The target was a winged helix-turn-helix domain-containing protein: MESQKKEILKSLKDGNKLTQIDAFELFKCWRLAARIKNLRDDGHQIHTEIVTLPNKKRIAYYSLIKEAPHEMASIT

The starting antibody Fv, numbered sequentially along each chain, was: VH: QVQLVQSGAEVKKPGASVKVSCKASGYTSTDYYMHWVRQAPGQGLEWMGETLFDDGGTTYNEKFKGKATMTRDTSTSTAYMELSSLRSEDTAVYYCTIRDRYDPENIYWGQGTLVTVSS VL: DIVMTQTPLSLSVTPGQPASISCRSSQSSVLDLGSILFEWYLQKPGQSPKLLIYKVSDRASGVPDRFSGSGSGTDFTLKISRVEAEDVGVYYCFQITEFSATFGQGTKLEIK

The two are predicted to dock like this:
């Protein structure tokens, strides 16, 4: 079995937008925001989008930033 | 039967560091969350942070960032918490506690480690 | 940051009488994930915290049925139907959510 961090990254690389519910159902990941922080610390560029649901609850969607690296890459 | 055994009590001087260990026995997987909890004398319980055994991912309570460093060794099923630049207010009992990724009702606690910081 | 507020902070109960402890979180989990990882503990002097209730309402092994838990969203309650002498100590709620992990301040239960 792959680690939670690797499973989440693979799903993001496949183009999925993930919520906490998605992470729990797919990977039994209880704290997606903490794993996203771990992935950002590893250098992955992950976007957070906050959406307000009809029941007025706010949730985060996470997605990998898909911009291709330019020839002048940032320092990593 | 899962059991968490922590290292023994420590007496330290201000400015020193200490490393508390927490060994999990009877658990055959790396699919668990290790949490660290502090209790100063006469005070309540405080969550310090978590470490995942599968990849070593760690998340700290902001209050303890820079004070605590949490690590793990999968080969010995042991978690570690190092406290740096000890001060008298770091005197406390430090607990480890485990949650299973798949069966979160499997909840286990270590016996606690007293760290005393005095001159 | 999530704050868990326990009320009351101190409780003095005649043996045989009921007791109730409330725990309120400052922010609800989006999908009741915080109910899955919501626990009640009893800590007696000189001891590690002892699990009483997990998943809001499930009693841990060996815990008498006079202890019950309930709640959802931001509001959770531990009830003791008839307090006994061995129930003295400090009670804590603990919740892990997508936002944080947090203990309540504690409720000291005494017998009078």
């Amino acid at each position: 079995m792959e680690s939670q961090k690797k499973e989440i990254l693979k799903s993001l690389k496949d183009g999925n937008k993930l919520t906490q519910i998605d992470a729990f159902e797919l990977f039994k990941c209880w704290r997606l925001a903490a794993r996203i922080k771990n992935l950002r610390d590893d250098g992955h560029q992950i976007h957070t989008e906050i959406v307000t649901l009809p029941n007025k609850k706010r949730i985060a969607y996470y997605s990998l930033i898909k911009e291709a690296p330019h020839e002048m890459a940032s320092i990593t | 039967q899962v059991q968490l055994v922590q290292s023994g009590a420590e007496v330290k001087k201000p400015g020193a560091s200490v490393k508390v260990s927490c060994k999990a026995s009877g658990y055959t997987s790396t699919d668990y969350y290790m949490h660290w909890v502090r209790q100063a004398p006469g005070q309540g319980l405080e969550w310090m942070g978590e470490t995942l055994f599968d990849d070593g991912g760690t998340t700290y309570n902001e209050k303890f960032k820079g004070k605590a460093t949490m690590t793990r060794d999968t080969s010995t099923s042991t978690a570690y918490m190092e406290l740096s630049s000890l001060r008298s207010e770091d005197t406390a009992v430090y607990y480890c506690t485990i949650r299973d990724r798949y069966d979160p009702e499997n909840i286990y606690w270590g016996q606690g480690t007293l760290v005393t910081v005095s001159s | 940051d999530i704050v868990m507020t326990q009320t009351p902070l101190s409780l003095s109960v005649t043996p045989g009488q009921p007791a109730s402890i409330s725990c309120r979180s400052s922010q609800s989990s989006v999908l009741d994930l915080g109910s899955i990882l919501f626990e009640w503990y009893l800590q007696k002097p000189g001891q590690s915290p002892k699990l009483l209730i997990y998943k809001v309402s499930d009693r841990a092994s060996g815990v008498p049925d006079r202890f019950s838990g309930s709640g959802s969203g931001t509001d959770f309650t531990l009830k003791i139907s008839r307090v006994e002498a061995e129930d003295v100590g400090v009670y804590y709620c603990f919740q892990i959510t997508e936002f944080s992990a947090t203990f309540g301040q504690g409720t000291k239960l005494e017998i009078k």

All structures and binding effects described here were predicted by computation, and none was measured.

The first candidate, heavy-chain D55T/light-chain L33I, was predicted to render the binder less potent than the starting design, which remained the running best. Heavy-chain D55 had hydrogen-bonded to target S3 and rested against S3 and K5, while light-chain L33 had made no consistent contact. The variant could not be placed reliably on the target. Loss of the aspartate's hydrogen bond was a plausible cause, but neither replacement was tested alone.

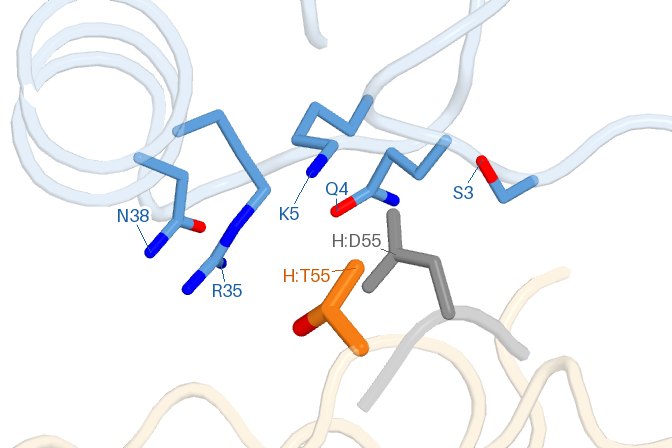
Heavy-chain D55T is shown near target S3, Q4 and K5, with the old side chain gray, the new one orange and target residues blue. Each close-up shows one of several predicted models, with close polar atoms joined by dashes; only those that persist from model to model count as bonds in the text.

Given light-chain I96S, the variant was expected to surpass the running best in binding, and it was carried forward. Isoleucine at this CDR-L3 position had leaned on target R31. Serine kept that contact and added a hydrogen bond to R31 through its own backbone, while the pose shifted and light-chain F99 met target A34. The smaller side chain probably let the loop settle around the arginine.

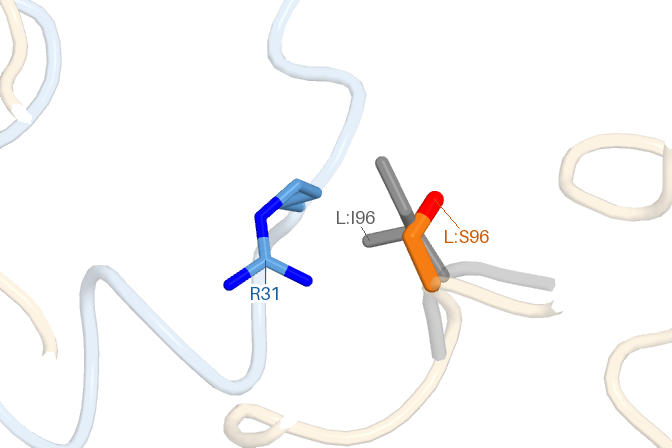
Light-chain I96S is shown beside target R31, with the old binder laid onto the new pose.

Light-chain F99E likely made a tighter binder in the model, and it too was retained. Phenylalanine had touched target A33, A34 and K37. Glutamate kept the K37 contact and the hydrogen bond from its backbone to target R31, but left the alanines. A flexible polar side chain apparently suited the surroundings of the lysine better than an aromatic ring did.

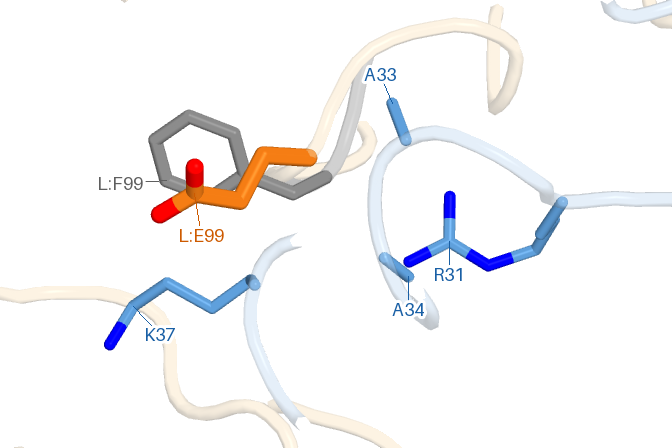
Light-chain F99E is shown with target R31, A33, A34 and K37.

Against the running best, the light-chain V30L variant roughly tied on predicted affinity and was not adopted. Both side chains only grazed target R58 from CDR-L1. Heavy-chain T59 gained contact with target K37, and light-chain K55 with target W30, without evident benefit.

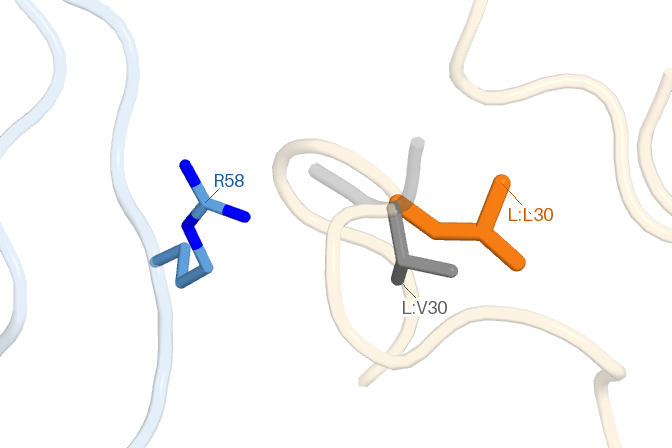
Light-chain V30L is shown beside target R58.

Heavy-chain R101K/light-chain I36G was predicted to render the binder far more potent, and this candidate became the running best. In CDR-H3, arginine had formed a salt bridge with target E7, touched K28 and hydrogen-bonded to the backbone of F27 and K28. Lysine gave these up, keeping only the contact with target Q4 and the hydrogen bond from its own backbone to target W30. In CDR-L1, isoleucine had pressed against target Q20 and W30, which glycine scarcely reached.

Elsewhere, heavy-chain T59 met target A34 and light-chain S35 met target Q20. The local losses did not explain the improvement. Removing bulk may have let the Fv seat better as a whole, but neither replacement could be credited alone.

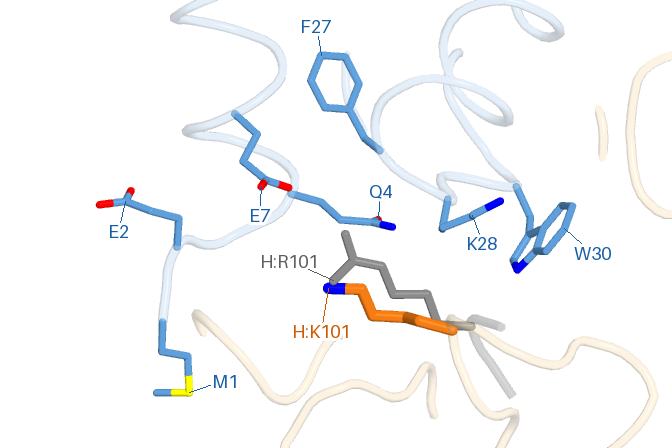
Heavy-chain R101K is shown with target Q4, E7, F27, K28 and W30.

With heavy-chain H35I, the variant was expected to about equal the running best in binding, and histidine was kept. Neither residue at this CDR-H1 position engaged the target consistently, which fitted the neutral outcome.

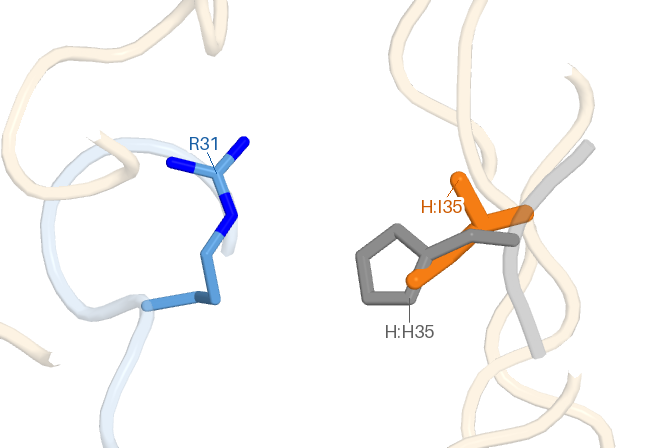
Heavy-chain H35I is shown with target R31.

Light-chain L37Y made a far looser binder in the model and was discarded. Tyrosine lay against target W30 as leucine had, and heavy-chain R99 also reached that tryptophan. However, heavy-chain T59 lost target A34 and light-chain S35 lost target Q20. The larger, stiffer ring may have preserved its own contact by displacing the rest of the binder.

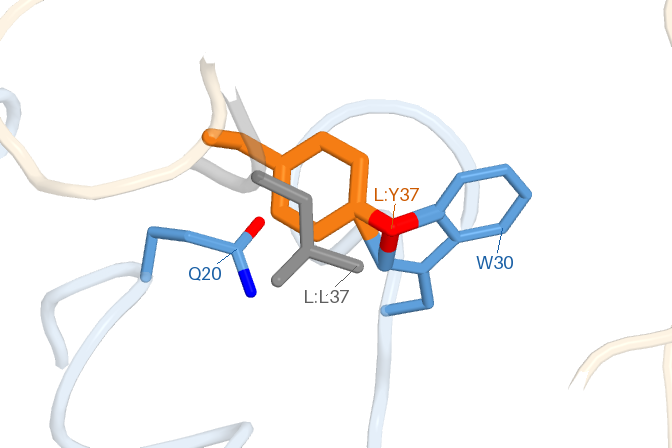
Light-chain L37Y is shown near target Q20 and W30, with the old binder laid onto the new pose.

The light-chain E99Q candidate roughly tied with the running best on computed affinity, so glutamate stayed. Glutamine kept both the hydrogen bond from its backbone to target R31 and the contact with target K37. Because a neutral amide served about as well, the earlier gain at this position probably owed little to negative charge.

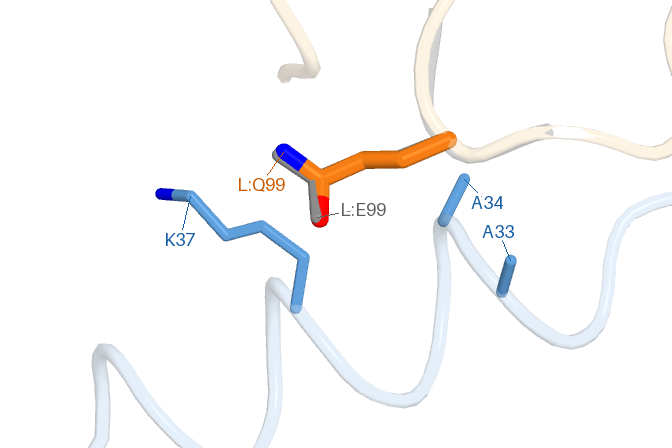
Light-chain E99Q is shown with target A33, A34 and K37.

Light-chain D32M was predicted to leave the binder far less potent than the running best and was dropped. Aspartate had lain against target K57, with its backbone hydrogen-bonded to that of R58 in a target strand. Methionine held no lasting contact, and the links from heavy-chain T59 to target A34 and light-chain S35 to target Q20 vanished. A short acidic residue probably suited this basic stretch and helped align the two backbones.

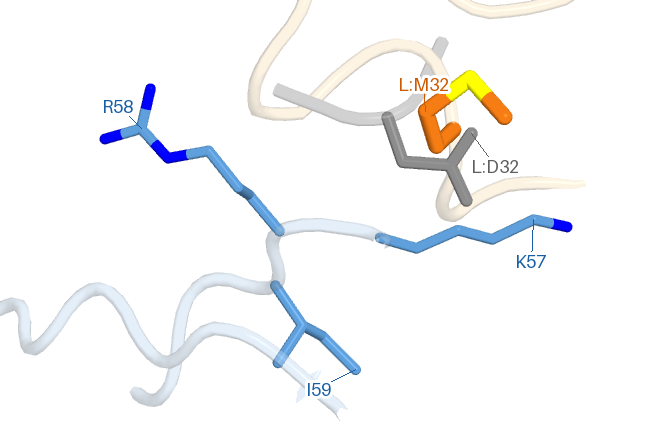
Light-chain D32M is shown with target K57, R58 and I59.

Given light-chain G36E, the variant was expected to fall far short of the running best in binding, and it was set aside. Glycine had sat at the fringe of target Q20 and W30, whereas glutamate merely brushed target K57. Heavy-chain T59 and light-chain S35 again lost their partners. The loop may have needed the space or backbone freedom that glycine allowed.

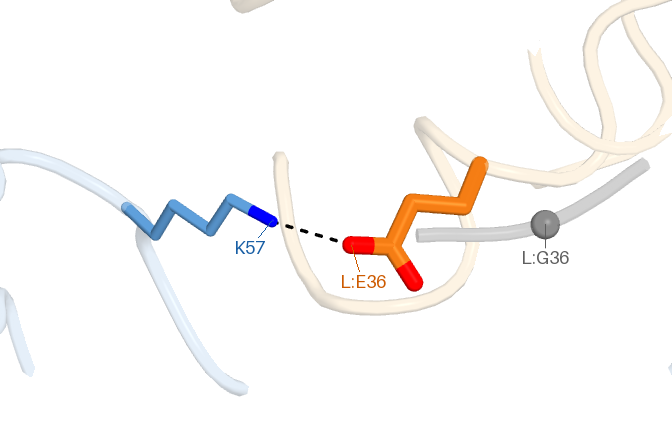
Light-chain G36E is shown near target K57, with the old binder laid onto the new pose.

Light-chain L37V likely made a looser binder than the running best, as modelled, and leucine was kept. Valine still touched target W30. Light-chain V30 gained contacts with target I50 and R58, and light-chain L31 with target I59, but light-chain S35 lost target Q20. The shorter, branched side chain perhaps fitted the tryptophan less well and shifted the loop.

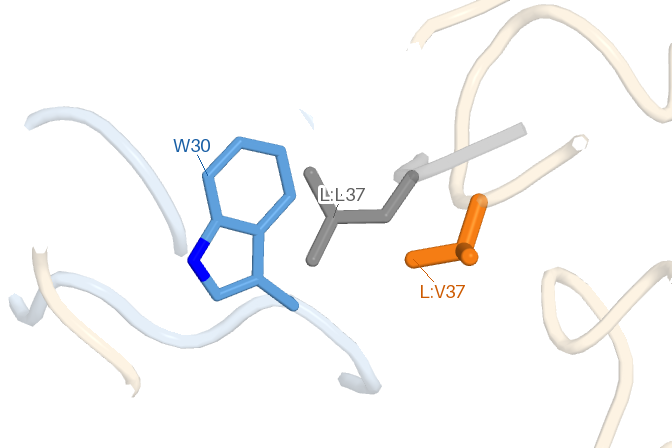
Light-chain L37V is shown beside target W30.

Against the running best, light-chain E98Q came out about level on predicted affinity and was not taken up. Both residues hydrogen-bonded to target R31 through the binder's backbone, an interaction that needed no side-chain charge. A new bond from the backbone of light-chain V30 to target R58 brought no clear advantage.

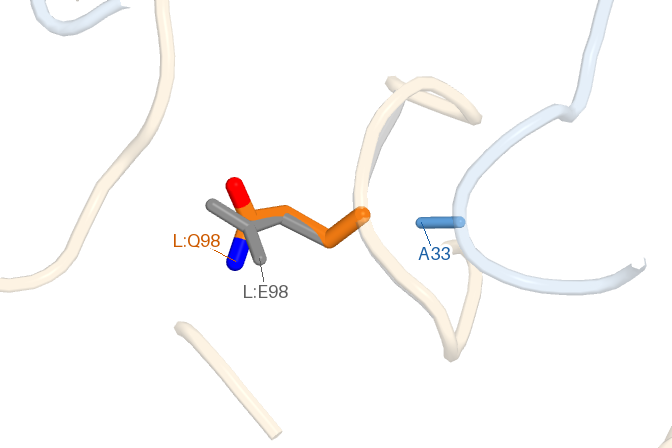
Light-chain E98Q is shown beside target A33.

Light-chain G36Q was computed to render the binder far less potent, leaving the running best unchanged. Glutamine lost even glycine's faint touch on target Q20 and W30. Heavy-chain T59 traded target A34 for a hydrogen bond to target N38, and light-chain E99 reached target A33, but light-chain S35 left target Q20. Since glutamine and glutamate fared alike, added bulk or lost flexibility was a likelier cause than charge.

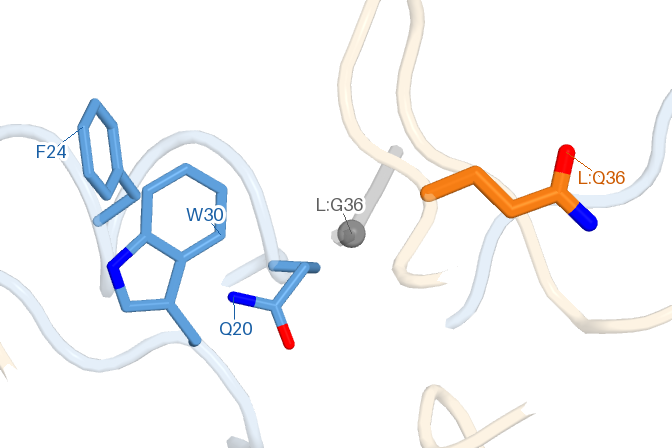
Light-chain G36Q is shown with target Q20, F24 and W30.

With heavy-chain T59N/light-chain L31Y, the candidate was expected to fall short of the running best in binding and was not retained. In CDR-H2, threonine's contact with target A34 gave way to glancing approaches to R31, A34, K37 and N38. In CDR-L1, leucine had rested on target R58 and A60, whereas tyrosine rested on I59 and A60.

Heavy-chain D31 gained target S3 and Q4, and heavy-chain Y33 bonded to target R35, while heavy-chain L52 and D55 lost their close fit against target R35 and S3, respectively. The cost of this broad rearrangement could not be assigned to either replacement.

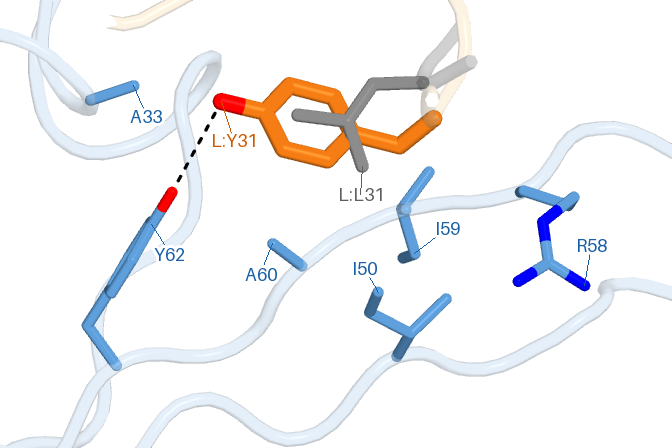
Light-chain L31Y is shown with target I50, R58, I59, A60 and Y62.

Heavy-chain T30L/light-chain D32W made a far looser binder than the running best in the model and was discarded. Heavy-chain position 30 had no stable contact before or after. Tryptophan lay against target Q20 and I21, abandoning aspartate's hold on target K57 and R58. Heavy-chain T59 exchanged target A34 for N38, and light-chain S35 lost target Q20. The resemblance to light-chain D32M pointed to the lost strand contact, although the pair did not isolate it.

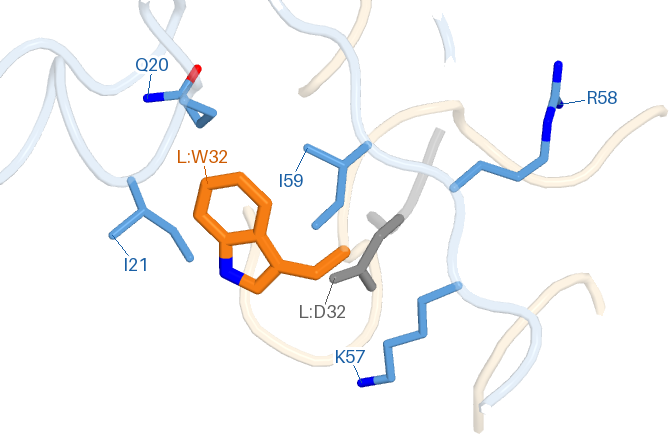
Light-chain D32W is shown with target Q20, I21, K57 and R58.

Against the running best, light-chain S96I/E99Y lost heavily on predicted affinity and was dropped. Both original residues had offered backbone hydrogen bonds to target R31, with serine also touching R31 and glutamate touching target K37. No reliable pose emerged for the variant, so its contacts were unknown. Renewed crowding in CDR-L3 would have fitted the earlier single replacements at these positions.

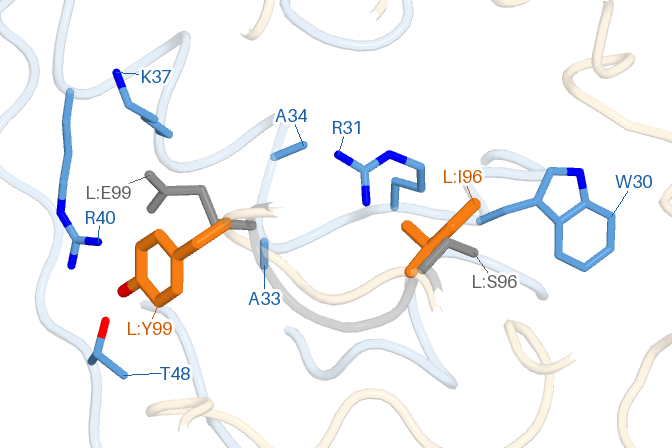
Light-chain S96I/E99Y is shown near target R31, A34 and K37, with the variant laid onto the earlier design's pose.

Light-chain S29G/L37F was predicted to render the binder far less potent than the running best and was not kept. Glycine formed a backbone-to-backbone hydrogen bond with target R58, which serine had only skimmed, and phenylalanine added target Q20 to leucine's contact with W30. Light-chain L33 gained target I59, but light-chain L31 lost target A60, light-chain D32 lost its bond to target R58, and light-chain S35 lost target Q20. Either replacement could have rearranged the loop, though light-chain L37Y had already suggested that a ring fitted poorly here.

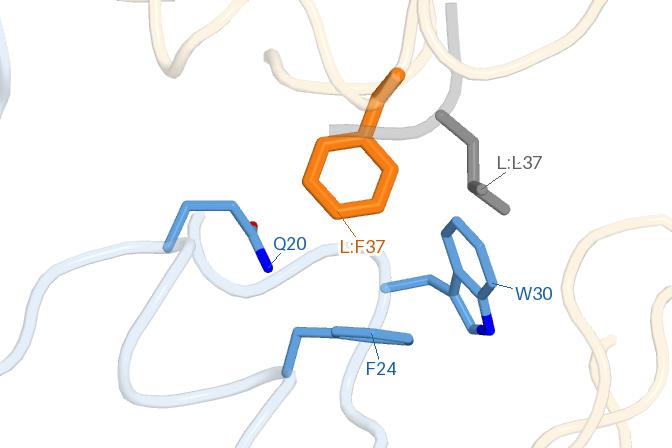
Light-chain L37F is shown with target Q20, F24 and W30.

The overall best design carried heavy-chain R101K and light-chain I36G/I96S/F99E. Its interface was confidently modelled, and it was predicted to bind far better than the starting design.

Its sequence was: VH: QVQLVQSGAEVKKPGASVKVSCKASGYTSTDYYMHWVRQAPGQGLEWMGETLFDDGGTTYNEKFKGKATMTRDTSTSTAYMELSSLRSEDTAVYYCTIRDKYDPENIYWGQGTLVTVSS VL: DIVMTQTPLSLSVTPGQPASISCRSSQSSVLDLGSGLFEWYLQKPGQSPKLLIYKVSDRASGVPDRFSGSGSGTDFTLKISRVEAEDVGVYYCFQSTEESATFGQGTKLEIK

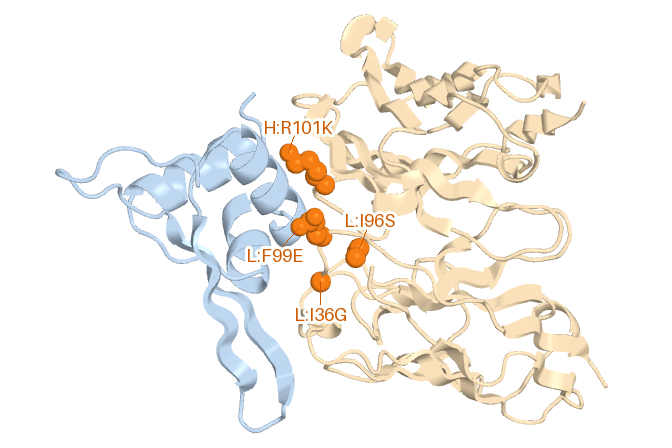
The whole final complex is shown with the target pale blue, the binder pale orange and the side chains that differ from the start as orange spheres.

The predictions favored a binder organized around target W30 and R31. The tryptophan was met by the aliphatic side chains of light-chain L37 and heavy-chain P104, with hydrogen bonds from heavy-chain Y33 and the backbone of heavy-chain K101. The arginine was held by the backbone of light-chain positions 96, 98 and 99 and by a salt bridge from heavy-chain E50, which was never varied. On the flanks, heavy-chain D54 and D55 engaged target S3 and Q4, and light-chain L31 and D32 followed the target strand from K57 to A60.

In the light chain, the predictions favored a small serine at 96, a flexible polar glutamate or glutamine at 99, glycine at 36, a mid-sized leucine at 37 and a short acidic aspartate at 32. They disfavored long polar side chains at 36, large hydrophobic ones at 32, valine at 37 and aromatic rings at 37 or 99. Overall fit appeared to matter more than added contacts, and it was best when heavy-chain T59 rested on target A34 and light-chain S35 on target Q20.